Designing a minibinder for a DUF1292 domain-containing protein

The target is a DUF1292 domain-containing protein from Paenibacillaceae.

Target sequence: MNITIRNAQLEQVPEPERGYIGKVELVVEGHAEPYEVTLFTKRGKEWDYSLHFLNEPGKEEEILALETLISEDDDMFDRIIDAVWDFYEANEEQSASE

Starting binder sequence: MSRLGRMLADLQRRAAEAQERAEEQGRPGLSALIEFLIAVLNAIAKDLAGSEGRSQAYLDLIKKNIDFAEYVLEELEEELQ

Predicted complex (target, then binder):
Amino acid sequence: MNITIRNAQLEQVPEPERGYIGKVELVVEGHAEPYEVTLFTKRGKEWDYSLHFLNEPGKEEEILALETLISEDDDMFDRIIDAVWDFYEANEEQSASE
Amino acid sequence: MSRLGRMLADLQRRAAEAQERAEEQGRPGLSALIEFLIAVLNAIAKDLAGSEGRSQAYLDLIKKNIDFAEYVLEELEEELQ
Repeated sequence: MNITIRNAQLEQVPEPERGYIGKVELVVEGHAEPYEVTLFTKRGKEWDYSLHFLNEPGKEEEILALETLISEDDDMFDRIIDAVWDFYEANEEQSASE
Repeated sequence: MSRLGRMLADLQRRAAEAQERAEEQGRPGLSALIEFLIAVLNAIAKDLAGSEGRSQAYLDLIKKNIDFAEYVLEELEEELQ
């Protein structure tokens, strides 16, 4: 399964307890519709997620196959988490050089 | 309205109320997080609206997404206390 991470966003709570909500757009080669993974962590260590269609609902067999991959492949989930942090760091550098 | 639909509508109502509270408390960062969650709820609602005739496995995925959104909302609501 060829997965491209097309975009990522991360929003953090500025409060003493760090909460993060991340969003990652996934495109799978050959699949009908793109996806969004939404991620949540309370303290930056343990992440929970949801997988849904980005725009219009596509094919259920395709999203169910992707859900199985994400839920069973820790390396894939780690790729998604790393992408959130990488995009966040890139945005921080860009904002700093305004 | 289905059971999943009622759960989702309740979460949408609670999220809107939480966002109003965050704005009243002058917490724009928390308001932005709630806005992210509202967008997620809208995406889940779209998936649910298109769920007619789909498998139980697909509905189970939607329920998992609703449970995720409820957990996140509960955590954000705790920040408003």

All structures and changes in binding described here come from computation, not from measurement.

What does L76I, in the binder's third helix, do to the starting design?

Prediction: Computed binding goes up. Neither leucine nor isoleucine makes steady contact with the target here, so direct contacts do not explain the gain. The effect may be indirect, since binder Leu30 now meets target Glu15 and binder Leu33 shifts to target Phe40. This variant becomes the working design.

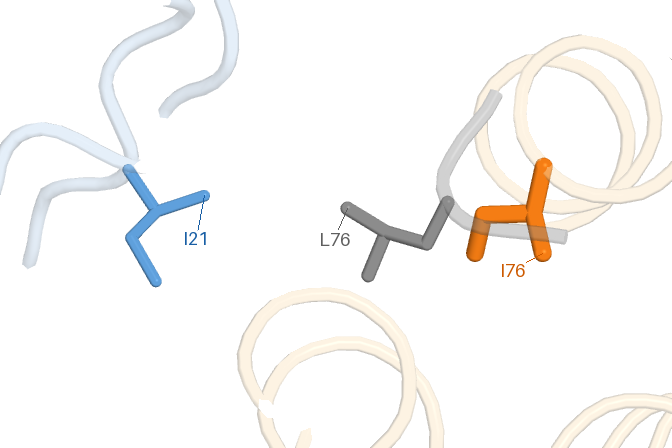
L76I is shown with target Ile21, with the old side chain in gray, the new one in orange and the target residue in blue. Only one of the repeated predictions is pictured each time, with dashes for its possible hydrogen bonds; only those that persist from model to model count as bonds in the text.

What happens when D47E in the second helix is paired with R54S in the following loop?

Prediction: Computed binding goes down. Binder Glu47 reaches target His52 and hydrogen-bonds to the backbone of target Phe53, residues the shorter aspartate only grazed. Binder Ser54 hydrogen-bonds to target Glu60 but lacks the arginine's bond to the backbone of target Gly58. This trial cannot separate the two effects, and the pair is dropped.

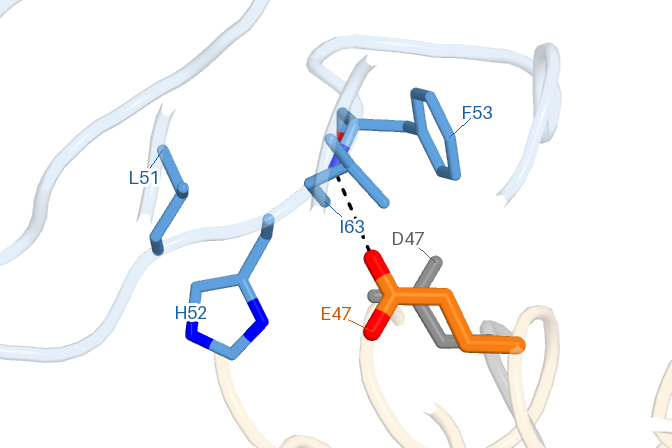
D47E is shown with target Leu51, His52, Phe53 and Ile63.

What if D47E is paired with E79A, near the binder's C-terminus?

Prediction: This pair sends computed binding up. Binder Glu47 rests against target His52 and hydrogen-bonds to it. Binder Ala79 only brushes target Pro16, but the substitution removes a negative charge that sat close to target Glu15. Longer reach, reduced repulsion or both could be responsible, and both substitutions join the working design.

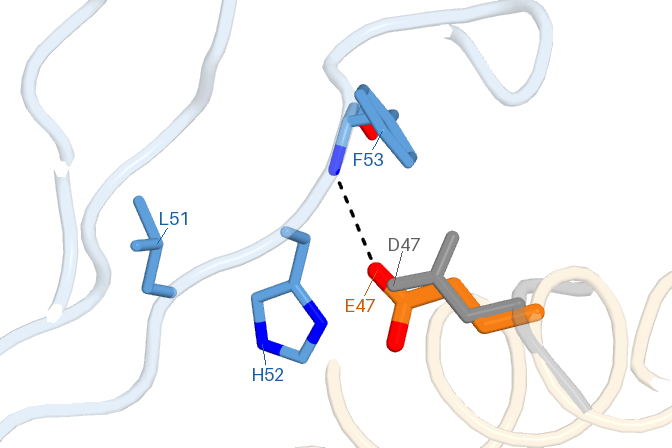
D47E is shown with target Leu51, His52 and Phe53.

How does the working design respond to F68Q, in the middle of the third helix?

Prediction: Computed binding goes down sharply. The ring of binder Phe68 lies across target Phe40, Asp48, Tyr49 and Ser50, whereas glutamine touches only Asp48. A flexible polar side chain probably cannot cover these strands as a flat, nonpolar ring does. Phe68 stays.

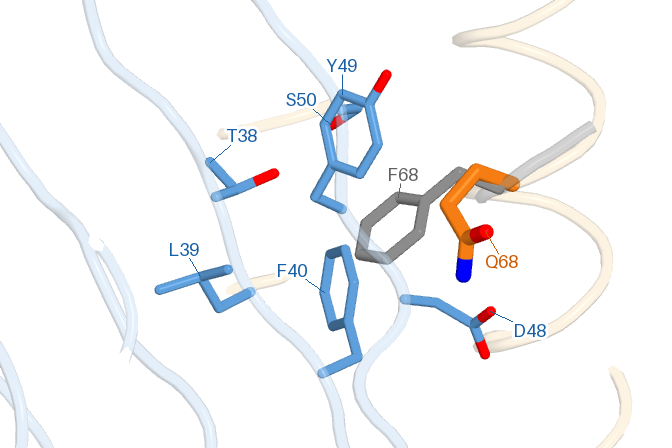
F68Q is shown with target Phe40, Asp48, Tyr49 and Ser50.

What does R54S do on its own?

Prediction: It takes computed binding down a long way. Serine again hydrogen-bonds to target Glu60, replacing the arginine's salt bridge to that residue and its bond to the backbone of target Gly58. Farther off, binder Glu47 loses its hydrogen bond to target His52, and binder Leu33 leaves target Phe40. The cost may lie in this wider rearrangement, so it does not prove a need for positive charge here. Arg54 is kept.

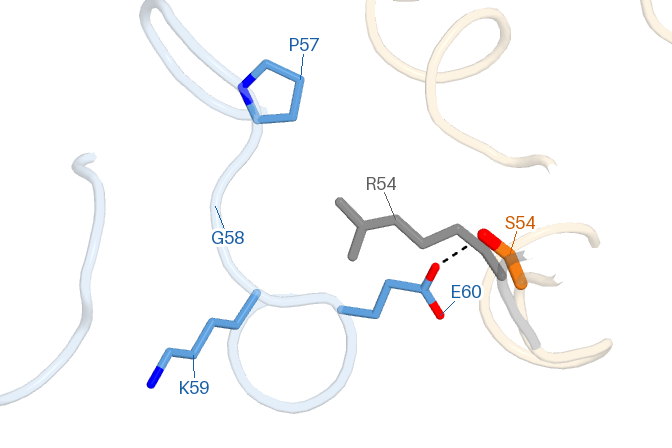
R54S is shown with target Pro57, Gly58, Lys59 and Glu60.

What comes of V72T, in the third helix?

Prediction: Computed binding goes down. Binder Val72 sits against target Phe40, which threonine hardly reaches. The two side chains have similar shapes, but threonine carries a hydroxyl in place of a methyl group, likely a poorer neighbor for an aromatic ring. The salt bridge from binder Arg27 to target Glu15 also disappears, and valine is retained.

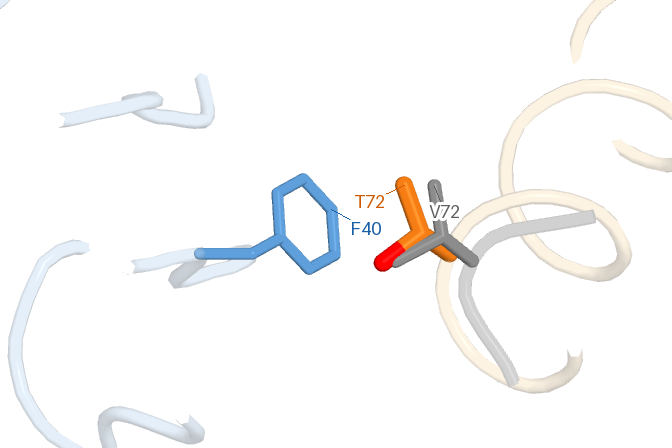
V72T is shown with target Phe40.

How does A39H, in the second helix, fare?

Prediction: With histidine, computed binding goes up. Binder Ala39 scarcely touched target Lys23, while the larger His39 lies against target Lys23 and Glu36 and hydrogen-bonds to the glutamate. Its polar ring appears to suit this charged patch, and no contacts change elsewhere. A39H enters the working design.

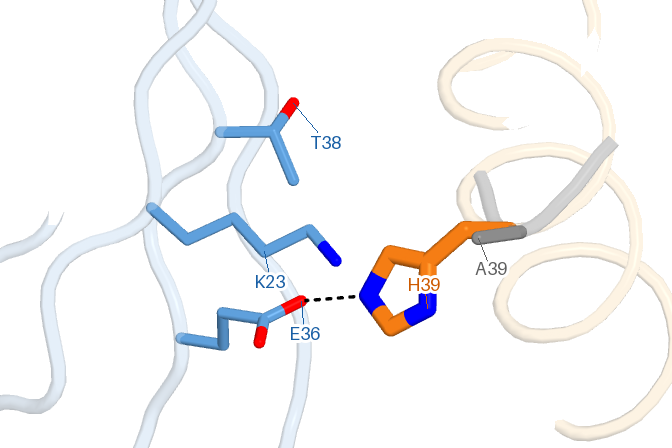
A39H is shown with target Lys23, Glu36 and Thr38.

What is the effect of changing binder position 79 again, with A79L?

Prediction: Computed binding goes down steeply. Leucine contacts target Glu15, where alanine only skimmed target Pro16. Meanwhile, binder Leu30 loses its own contact with Glu15, and binder His39 parts from target Lys23. A bulky nonpolar group beside this acidic loop may disturb how the binder sits. Ala79 remains.

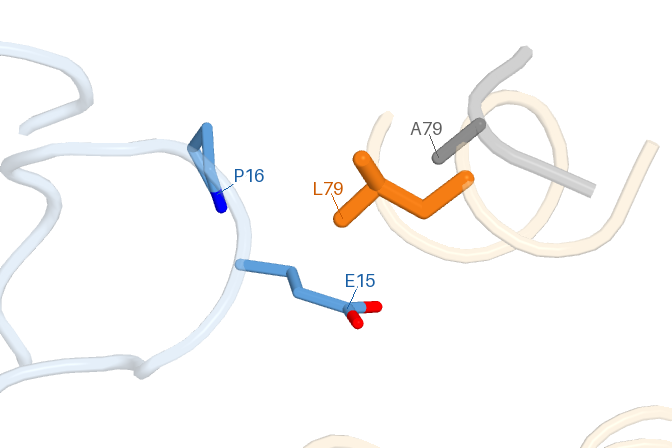
A79L is shown with target Glu15 and Pro16.

What happens when F36Y adds a hydroxyl to a ring on the second helix?

Prediction: Computed binding goes far down. Binder Phe36 contacts target Ile21 and Thr38. Tyrosine keeps Ile21 but leaves Thr38, meeting target Lys23 and hydrogen-bonding to target Glu11. Binder His39 also loses its packing against target Lys23 and Glu36, which suggests that accommodating the hydroxyl costs more than the new bond returns. Phe36 is kept.

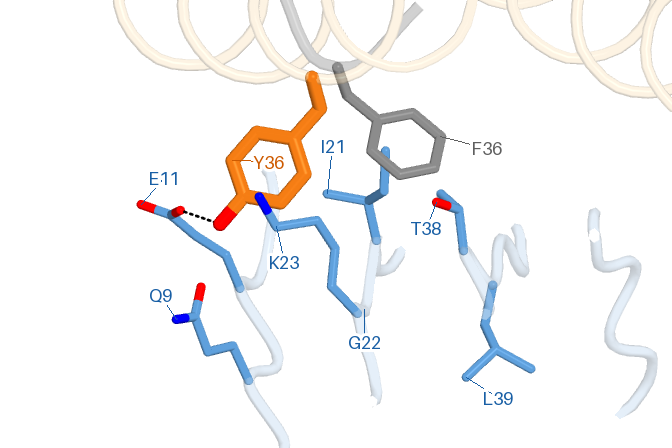
F36Y is shown with target Glu11, Ile21, Lys23 and Thr38.

How does K64R, an exchange of positive side chains on the third helix, turn out?

Prediction: Computed binding holds about level. Binder Lys64 already forms a salt bridge with target Glu67 and a hydrogen bond with target Tyr49. Arginine engages both and adds a salt bridge to target Asp48, with no evident benefit, perhaps because water competes well for these charges. The working design keeps lysine.

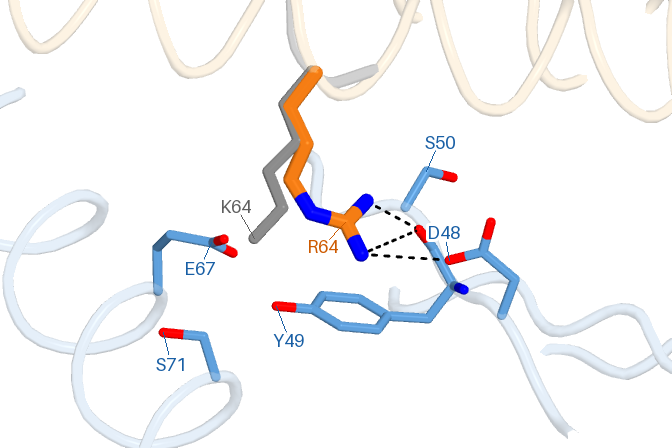
K64R is shown with target Asp48, Tyr49 and Glu67.

What do the loop substitution S55K and the helix substitution F68Q do together?

Prediction: Together they bring computed binding down. Binder Lys55 keeps the backbone hydrogen bond to target Glu60 but loses the one made by serine's hydroxyl. Binder Gln68 hydrogen-bonds to target Ser50 and the backbone of target Tyr49, in place of the ring's broad packing. The earlier result for F68Q alone makes the missing ring the likelier cause, though the share due to S55K is unknown. Neither is adopted.

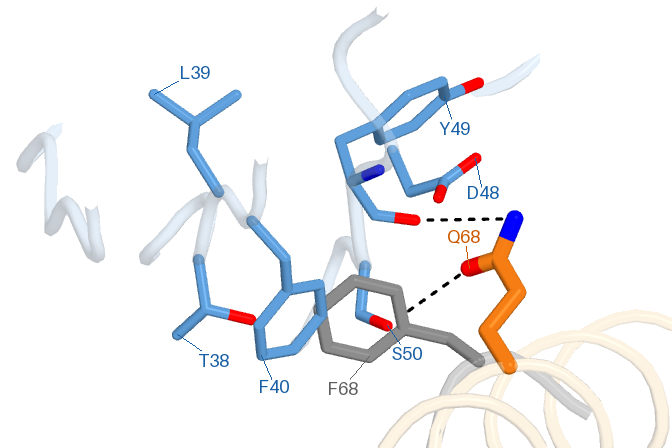
F68Q is shown with target Phe40, Asp48, Tyr49 and Ser50.

What about N65M with F68L, a turn apart on the third helix?

Prediction: Computed binding goes down by a wide margin. Binder Met65 still touches target Ser50, but lacks the asparagine's contact with target His52 and its hydrogen bond to the backbone of target Leu51. Binder Leu68 retains much of the ring's footprint but no longer reaches Ser50. Either substitution could account for the drop, and both are set aside.

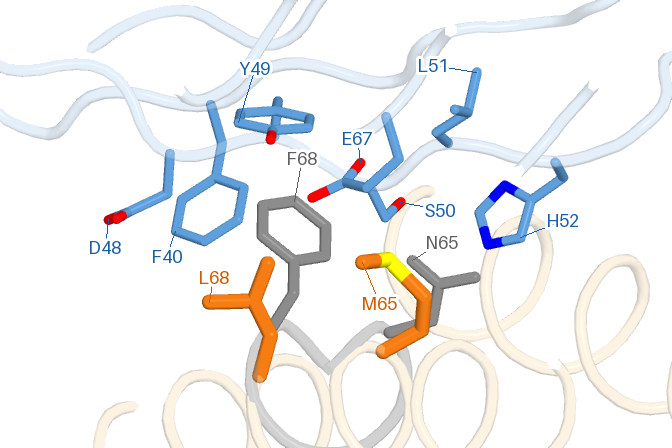
N65M and F68L are shown with target Phe40, Asp48, Tyr49, Ser50, Leu51 and His52.

Where does S55R, in the loop before the third helix, leave the design?

Prediction: There is little change in computed binding. Binder Arg55 trades serine's side-chain hydrogen bond to target Glu60 for a salt bridge with the same residue. The backbone hydrogen bond to Glu60 persists with serine, lysine and arginine, which may make the side chain less important. Ser55 stays.

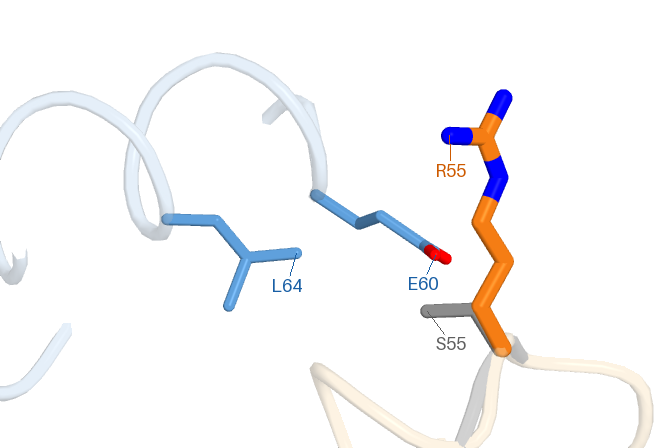
S55R is shown with target Glu60 and Leu64.

And what does R54K do at the neighboring position?

Prediction: Computed binding stays about the same. In the current working design, binder Arg54 forms a salt bridge with target Glu60 but no longer bonds to target Gly58. Lysine lies against Glu60 without the salt bridge, suggesting that this pairing contributes little here. The substitution is not carried forward.

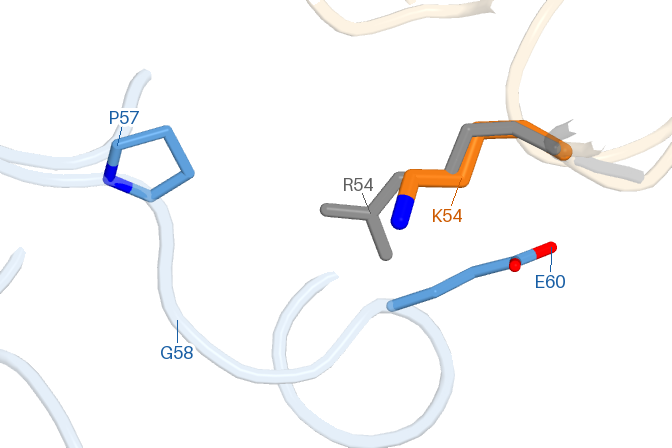
R54K is shown with target Pro57, Gly58 and Glu60.

What follows from N65V, on the third helix?

Prediction: Computed binding goes down drastically. The variant cannot be placed on the target with confidence, so its contacts are unknown. Binder Asn65 nestles against target Ser50 and His52 and hydrogen-bonds to the backbone of target Leu51. Valine, like methionine, has no amide to make that bond, a plausible reason why both variants suffer. Asparagine is retained.

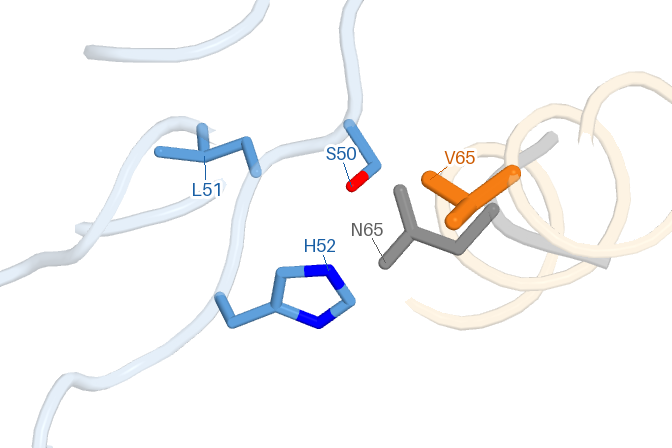
N65V is shown with target Ser50, Leu51 and His52, with the variant laid onto the working design's pose.

How does the design take L61Y, earlier in the same helix?

Prediction: Computed binding is essentially unchanged. Binder Leu61 leans on Ile63, Leu64 and Glu67 of the target's helix. Tyrosine keeps the nonpolar partners, leaves Glu67 and reaches target Leu51, hydrogen-bonding to its backbone. Binder Ala57 loses touch with target Leu64, so gains and losses may cancel. Leu61 remains.

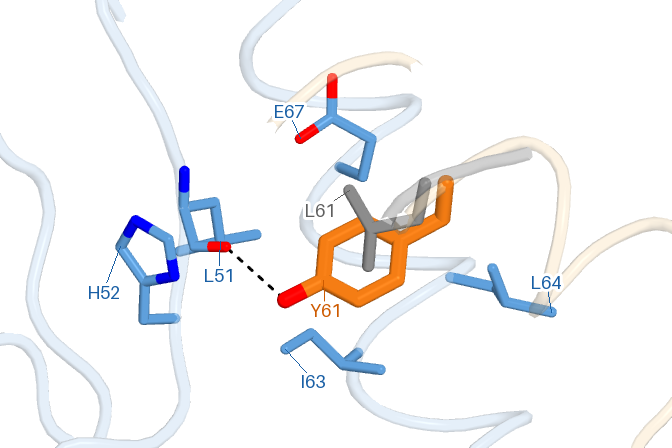
L61Y is shown with target Leu51, Ile63, Leu64 and Glu67.

What results from combining E23R in the first helix with R54A in the loop?

Prediction: The pair leaves computed binding about where it was. Binder position 23 has no lasting contact with the target before or after, and binder Ala54 only grazes target Glu60. As with lysine, the salt bridge seems dispensable, although E23R could be masking a loss. The local contacts do not explain why serine cost so much more, and that trial used an earlier working design. Neither substitution is kept.

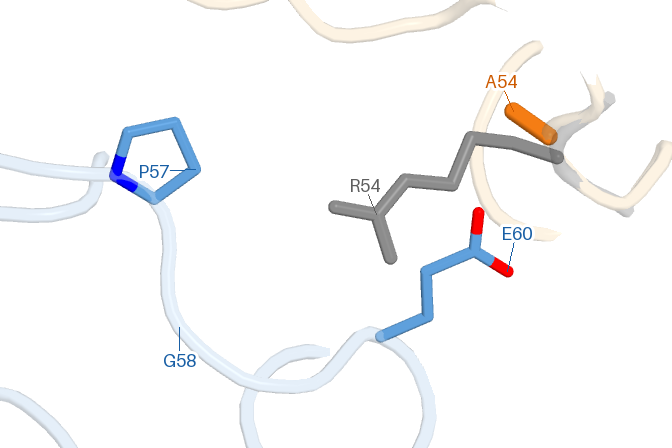
R54A is shown with target Pro57, Gly58 and Glu60.

What does a larger aromatic ring, F68W, do on the third helix?

Prediction: Computed binding goes down heavily. Binder Trp68 keeps the phenylalanine's partners, adds target Thr38 and Leu39, and hydrogen-bonds to the backbone of target Asp48. Elsewhere, binder Leu33 leaves target Phe40, binder His39 leaves target Lys23, and binder Glu47 loses its bond to target His52. The larger ring may gain its contacts at the expense of the second helix's fit. Phe68 stays.

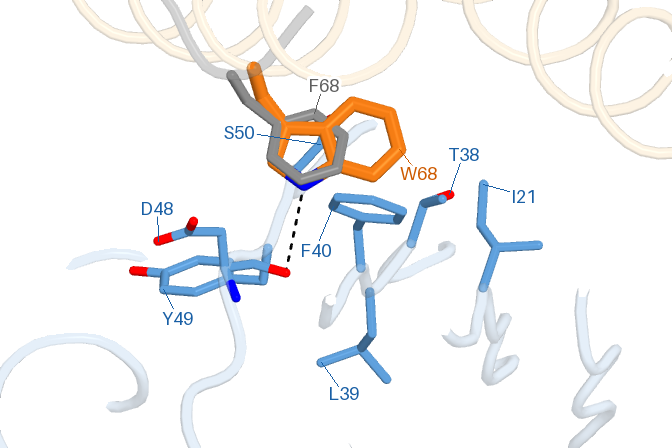
F68W is shown with target Thr38, Leu39, Phe40, Asp48, Tyr49 and Ser50.

The best design overall carries A39H, D47E, L76I and E79A. Its computed binding is far above that of the starting design, and its interface is predicted with confidence.

Final binder sequence: MSRLGRMLADLQRRAAEAQERAEEQGRPGLSALIEFLIHVLNAIAKELAGSEGRSQAYLDLIKKNIDFAEYVLEEIEEALQ

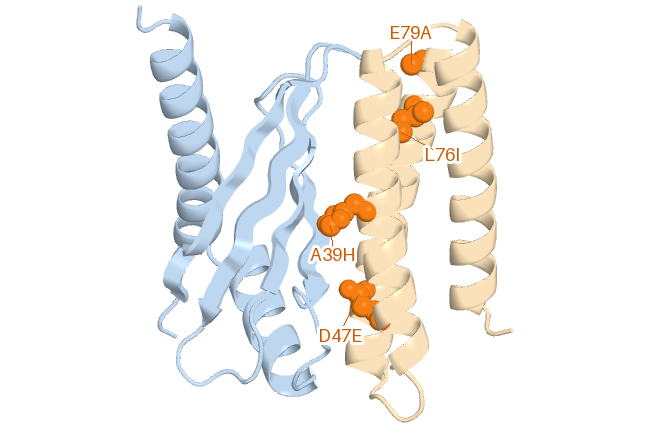
The whole final complex is shown with the target in pale blue, the binder in pale orange and the side chains that differ from the start as orange spheres.

For this target, the predictions favor a binder whose second and third helices cover the target's strands with closely fitted side chains. Binder position 68 does best with phenylalanine, spanning target Phe40, Asp48, Tyr49 and Ser50. Binder position 36 prefers phenylalanine to tyrosine against target Ile21 and Thr38, and position 72 prefers nonpolar valine to threonine against target Phe40. The favored polar contacts are binder Asn65 with the backbone of target Leu51 and binder His39 with target Lys23 and Glu36. Binder Glu47, facing target His52, and the small, neutral Ala79 are favored as a pair, while binder Ile76 helps without a steady contact.

The predictions allow more freedom opposite the target's helix. Binder position 61 accepts leucine or tyrosine, position 64 lysine or arginine, and position 55 serine or arginine. Position 54 accepts arginine or lysine, and alanine at least alongside E23R, but does poorly with serine. The other binder changes to avoid are nonpolar replacements for Asn65, a polar or oversized side chain at 68, a hydroxyl at 36 or 72, and leucine at 79. An added hydrogen bond or salt bridge does not by itself raise computed binding, so each is best judged together with what happens across the rest of the interface.